The binder covered a patch of β-strands and neighbouring loops on a CBM-cenC domain-containing protein from Lentisphaerota, a surface mixing exposed aromatic and aliphatic side chains with charged ones. Every structure and outcome here came from prediction, and none was checked by experiment.

The target, possibly one domain of the full protein: MKLLVQTFILGVAFQSFSVFGGEILKNGGFENDMDSWRTTDWKQKSGVLSVDSTVASSGKKSFKLTNDSFEQTTMLEQDVELIASKKYTLKFKIKTVSVVPQSETKGAGAAIMILNAGKHAIEVSPSGSWKQATGTNDWQDCAVEFSPENINGSSKIYLVLRKATGTAYFDAVSLVCDDK

The starting design, a 65-residue minibinder: MTEQEKLEAAFNDFQGKMLDEYELLEGKEYTVSLKDGKVYLKAKGATDEQIKEVEENFLEYLESQ

Predicted complex (target, then binder):
Amino acid sequence: MKLLVQTFILGVAFQSFSVFGGEILKNGGFENDMDSWRTTDWKQKSGVLSVDSTVASSGKKSFKLTNDSFEQTTMLEQDVELIASKKYTLKFKIKTVSVVPQSETKGAGAAIMILNAGKHAIEVSPSGSWKQATGTNDWQDCAVEFSPENINGSSKIYLVLRKATGTAYFDAVSLVCDDK
Amino acid sequence: MTEQEKLEAAFNDFQGKMLDEYELLEGKEYTVSLKDGKVYLKAKGATDEQIKEVEENFLEYLESQ
């Protein structure tokens, strides 16, 4: 009993303490399947989410989102702890296959979003900030730097495919705190 | 944590679960409050129809929790 309690406490403390040389995302390469990630689909209909072992940019696995209807909003999320006024760099790789956005609809396509990241959310794809990936594109790198202001409650990062049909793959997702 | 702080945290969670509601308010100054079982949203730059939609959906979200 005493040893198990000490081991558990030390395990939790090491997880909290081993903050990673600045990396704050867990399992961003999906080599541990969906560990630390979860689905979000209250009221909105989801497409298919899966770890893919045959398509990867880094390592052996990537995360795949597939929609067959414009009505689907497919998302994978992780809680992240952002500290106001600290600097962060988000990096990821993304591949798209036949992503067809609903005609001229805002937010249509694939992107990474970070909500509760200051006055403005972060939304980024290879098409730029506040733009989504569409069409068919082999692996592309994305990066954005930001510094959040006024954090209230928990921040969340999302892999998103919405208002579009097709498939998006995400890999090598990294969120690093650049401040010491 | 105050009741207002709890409400605001729940609103942030709601927006993450329903990105259309997030998009309506992105970049806008807004406040949310709860009084007598009703949600009140004040948001500069949003239409009355948009505000009503967010209020109704957030109340439904709160009741589902």

In the starting model, the binder's second helix laid L19 against target M75, V160 and R162, and Y22 against target M113, L115 and A121, while D20 and E23 paired with the target's R162 and K163. Binder F14, K17 and Y61, from the first and third helices, gathered around target W42. Each mutant was built on the best design so far, the incumbent, and compared with it.

Under N12Q/E60Q, predicted affinity for the target went down. Binder N12, in the first helix, had hydrogen-bonded to the backbone of target N152, and E60, in the third, had formed a salt bridge with target K43. The mutant could not be placed reliably. Lengthening one side chain and neutralising the other could each have disturbed a polar contact, but their effects could not be separated.

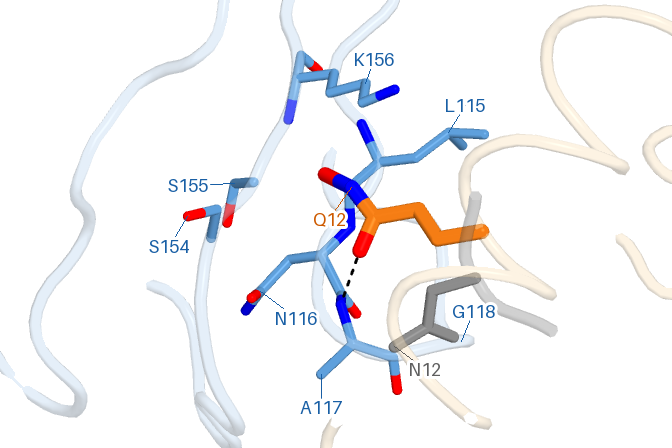
N12Q beside target L115, N116 and K156, with the old side chain in gray, the new one in orange and target residues in blue. These views use one predicted model apiece and draw its polar contacts as dashes; the discussion ignores those that don't recur across predictions.

With E8L/E23D, the binder ranked above the incumbent in predicted binding. In the first helix, L8 rested against target N152, where the glutamate had made a hydrogen bond. In the second, the shorter D23 kept the salt bridges to target R162 and K163. Binder N12 picked up target N116, although L19 left V160, D20 lost its pairing with R162, and Y22 lost its hydrogen bond to the A121 backbone. Neither mutation could be credited alone, and both were carried forward.

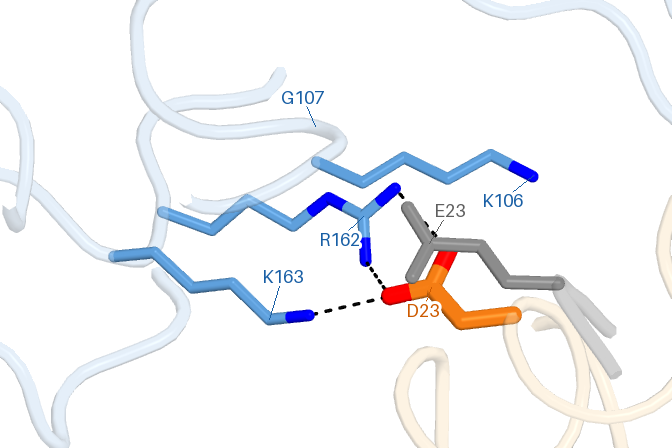
E23D with target K106, G107, R162 and K163.

When N12I was made in this new incumbent, modelled binding dropped sharply. The asparagine had lain against target N116 and hydrogen-bonded to the N152 backbone. An isoleucine side chain cannot make that bond, which may have mattered in this background, but the mutant had no dependable pose to inspect.

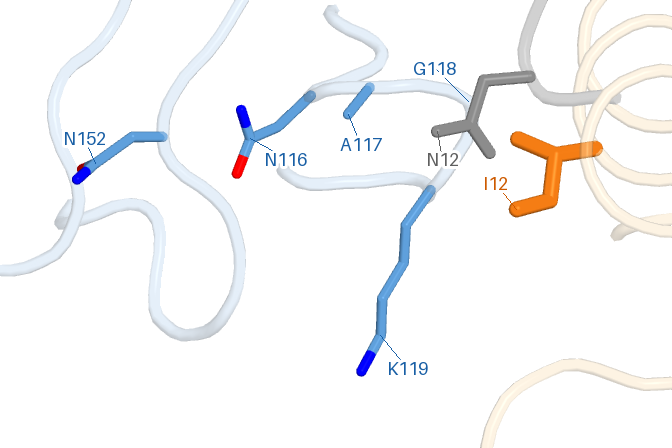
N12I near target N116, K119 and N152.

Y22L came out as a loss in predicted binding. The tyrosine had been lying across target M113, L115, A121 and W130, whereas the leucine held no lasting contact. Binder G16 and D20 found hydrogen bonds to target Q44, and D20 another to T73, but D20 gave up its salt bridge to K163. Leucine probably lacked the reach and flat face needed to cover this hydrophobic patch.

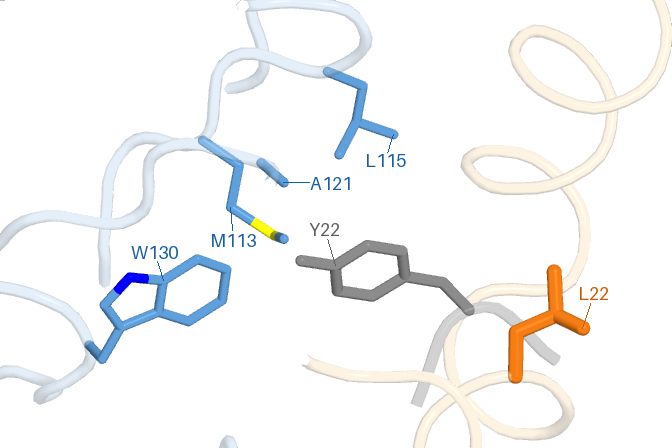
Y22L with target M113, L115, A121 and W130.

K17T/S64T was predicted to weaken binding greatly. Binder K17, in the first helix, had leaned on target W42, formed a salt bridge with E77 and hydrogen-bonded through its backbone to Q44. S64, in the third helix, had hydrogen-bonded to W42. No trustworthy pose emerged. Threonine has neither lysine's length nor its charge, and its β-branch sits poorly in helices, so either mutation could have contributed.

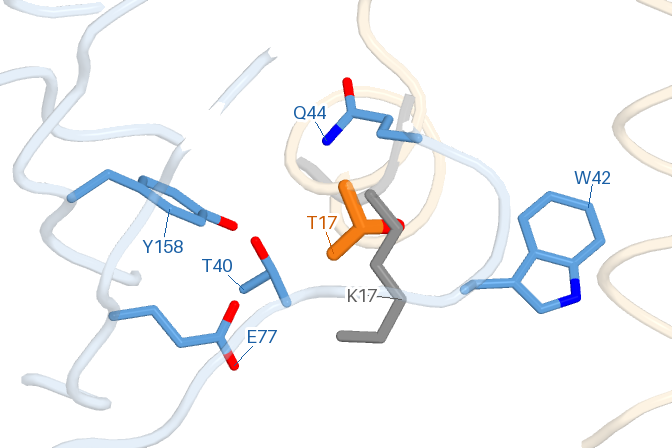
K17T, with the mutant laid onto the earlier design's pose, near target T40, W42, Q44, E77 and Y158.

Once the binder carried E21F, its computed affinity rose substantially. Neither glutamate nor phenylalanine at this second-helix position kept in contact with the target, and the only new contact was between binder L19 and target T73. That hardly explained so large a gain, though the ring may have steadied the helix within the binder. E21F joined the incumbent.

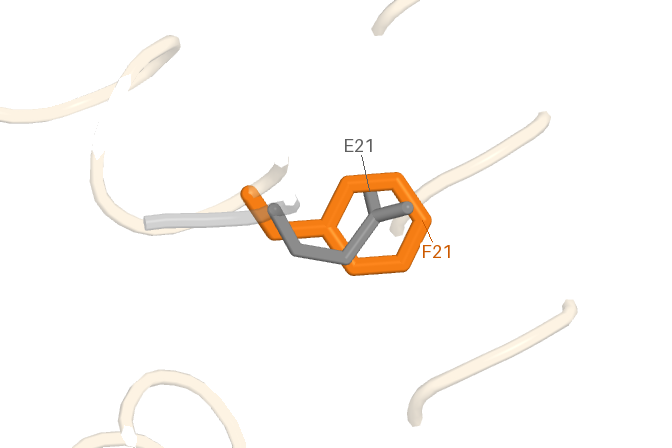
E21F, with no target residue close enough to be drawn.

Under Y22F, predicted affinity held about steady. The phenylalanine still covered target M113, L115 and A121 and also touched W130, while the tyrosine's hydrogen bond to target E123 disappeared, as did the contact of binder L19 with T73. Set beside Y22L, this suggested that the ring mattered and the hydroxyl was dispensable. The incumbent kept its tyrosine.

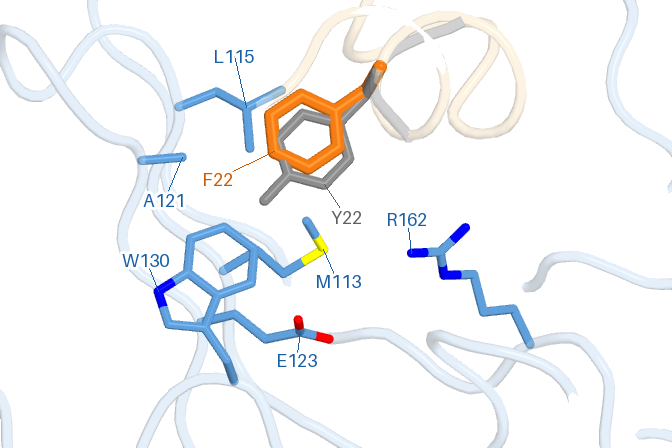
Y22F among target M113, L115, A121, E123, W130 and R162.

With Y61A, the binder fell below the incumbent in predicted binding. The alanine still touched target W42, and new contacts appeared from binder N57 to W42 and from A9 to N152, but K17 lost its salt bridge to target E77. A methyl group offers a tryptophan far less surface than an aromatic ring does, which plausibly loosened this part of the interface.

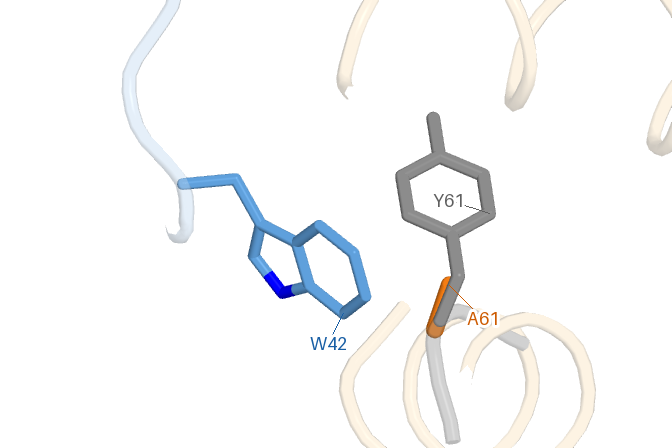
Y61A next to target W42.

When E5K was introduced, modelled binding stayed essentially where it was. Binder E5, early in the first helix, had hydrogen-bonded to target N152 through its backbone, and the lysine only grazed that residue. Tolerance of a charge reversal suggested that this side chain contributed little. The mutation was not kept.

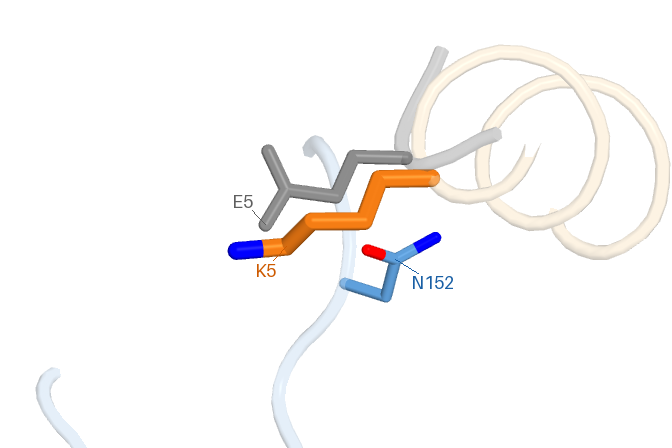
E5K next to target N152.

For L19T/D20Q, the predicted consequence was a large loss. Binder L19 had nestled among target T73, M75, M113 and R162, with a backbone hydrogen bond to Q44, and D20 had paired with K163. The mutant found no convincing placement. It had given up both hydrophobic bulk and a negative charge, and the damage could not be apportioned between them.

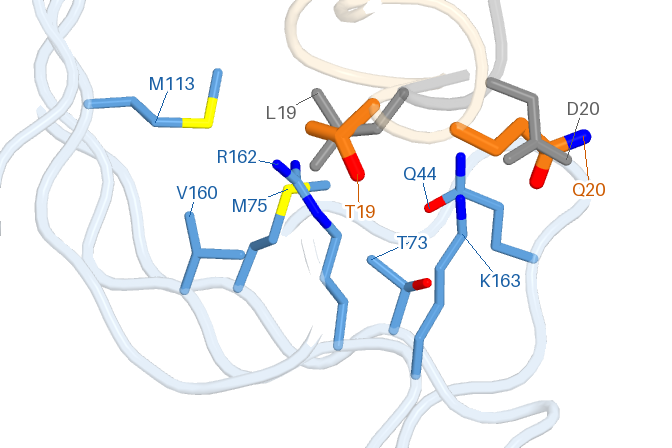
L19T/D20Q with target Q44, T73, M75, M113, V160, R162 and K163.

G16L was predicted to weaken binding severely. The glycine, in the first helix, had sat just within reach of target T40, Q44, M75, L115 and Y158. Leucine did pack against L115 and Y158, and binder E26 gained a salt bridge to K106, but K17 now lay near the like-charged target K156, and the contacts from E5 to N152 and L19 to T73 were lost. Glycine probably allowed a close approach that the larger side chain obstructed.

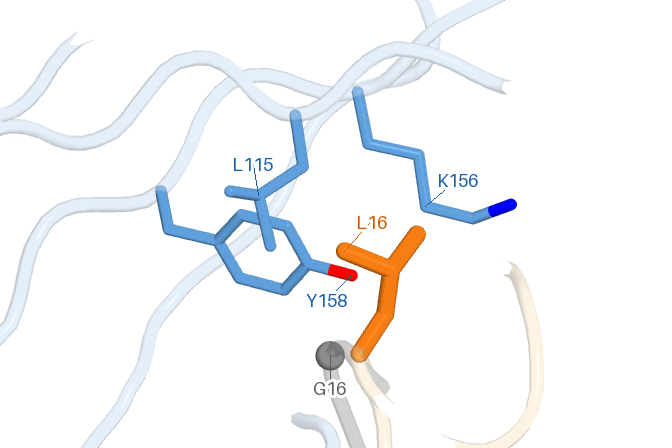
G16L with target L115, K156 and Y158.

With the binder carrying D23N/E26D, its expected affinity fell steeply. D23 had formed salt bridges with target R162 and K163, besides packing against K106 and bonding to it through the backbone; N23 merely brushed R162. In the following loop, D26 retained the contacts with target H120 and W130 and added a hydrogen bond to the A121 backbone. The lost charge at 23 was therefore the likelier cause, although it was not isolated, and a new salt bridge from binder D20 to R162 did not make up the difference.

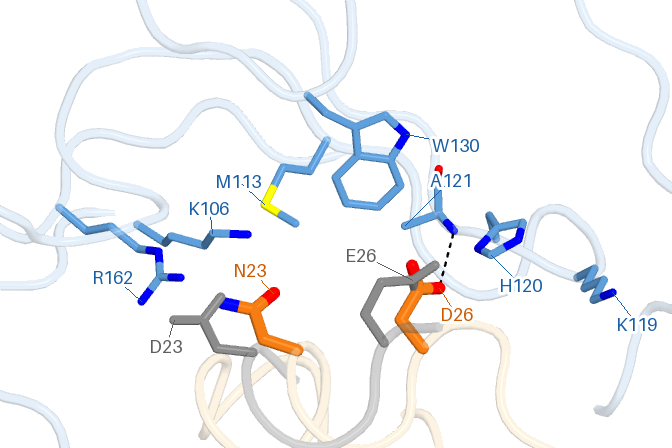
D23N/E26D with target K106, H120, A121, W130 and R162.

Under L19R, predicted affinity went far down, and the complex could not be modelled with any assurance. The mutation brought a long, positively charged side chain to a site formed by target methionines and R162, itself positive. Together with L19T/D20Q, it suggested that this position needed a hydrophobic residue.

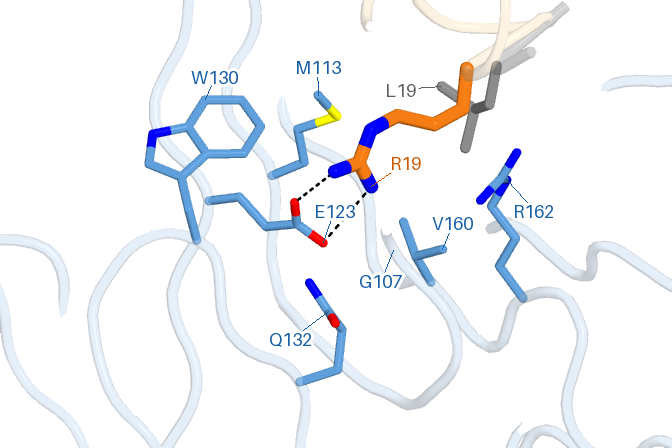
L19R near target M113, E123, W130, V160 and R162.

With A9P/D23L, the binder ranked far below the incumbent in predicted binding. P9 packed against target N152, which the alanine had only skimmed, but proline tends to distort a helix, and the hydrogen bond from binder E5 to N152 vanished. L23 kept the contacts with target K106 and lay against R162, yet could form no salt bridge. Binder E26 also exchanged its hydrogen bond to H120 for a salt bridge to K106. Removing the acid at 23 again accompanied a large loss, though the proline may have shared the blame.

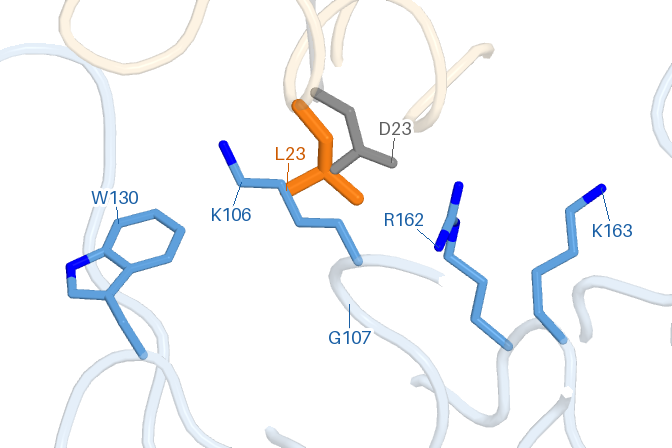
D23L with target K106, G107, W130, R162 and K163.

When N12I/Y61F was made, modelled binding went up. I12 packed against target L115 as well as N116, and F61 kept a ring against W42. Binder K17 gained contact with target T40 but came close to K156, and E5 lost its hydrogen bond to N152. N12I alone had fared very badly before E21F was present. In the current incumbent, N12 no longer bonded to the N152 backbone, so replacing it may have cost less. Y61F was never tried alone, and the credit remained unassigned. Both mutations were kept.

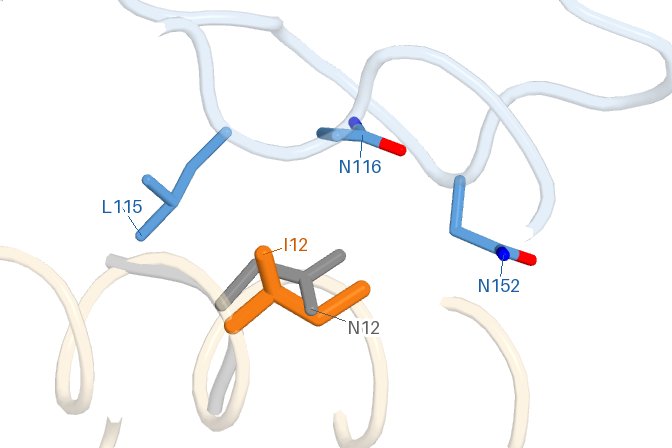
N12I with target L115, N116 and N152.

This mutant, carrying E8L/N12I/E21F/E23D/Y61F relative to the start, was the best overall, with a confidently modelled interface and far better predicted binding than the starting design.

Its sequence: MTEQEKLLAAFIDFQGKMLDFYDLLEGKEYTVSLKDGKVYLKAKGATDEQIKEVEENFLEFLESQ

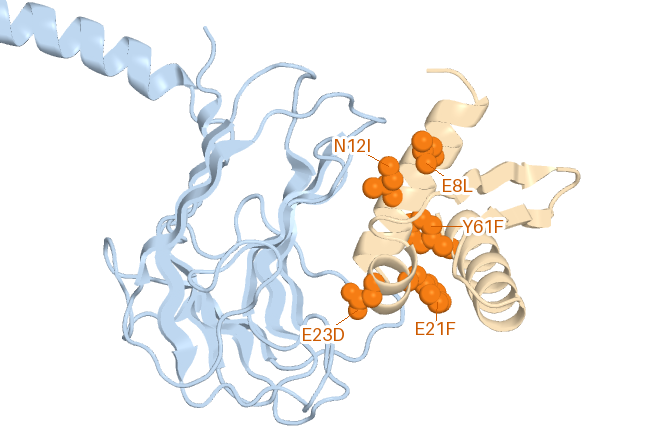
The final complex, with the target in pale blue, the binder in pale orange and the side chains that differ from the start as orange spheres.

On this target, the predictions favored leucine at binder position 19 against target M75 and M113, an aromatic ring at 22 over M113, L115 and A121, and another at 61 against W42. They favored glycine at 16 and an acid at 23 facing target R162 and K163. Binder K17 and D20, paired with target E77 and K163, also seemed worth keeping, though each was changed only alongside another mutation. Phenylalanine at 21 helped without steady target contact, while leucine at 8 and isoleucine at 12 appeared in improved designs only with partners, the isoleucine depending on its background. The changes to avoid were bulk at 16, a polar or positive residue at 19, loss of the ring at 22 or 61, and probably loss of the negative charge at 23.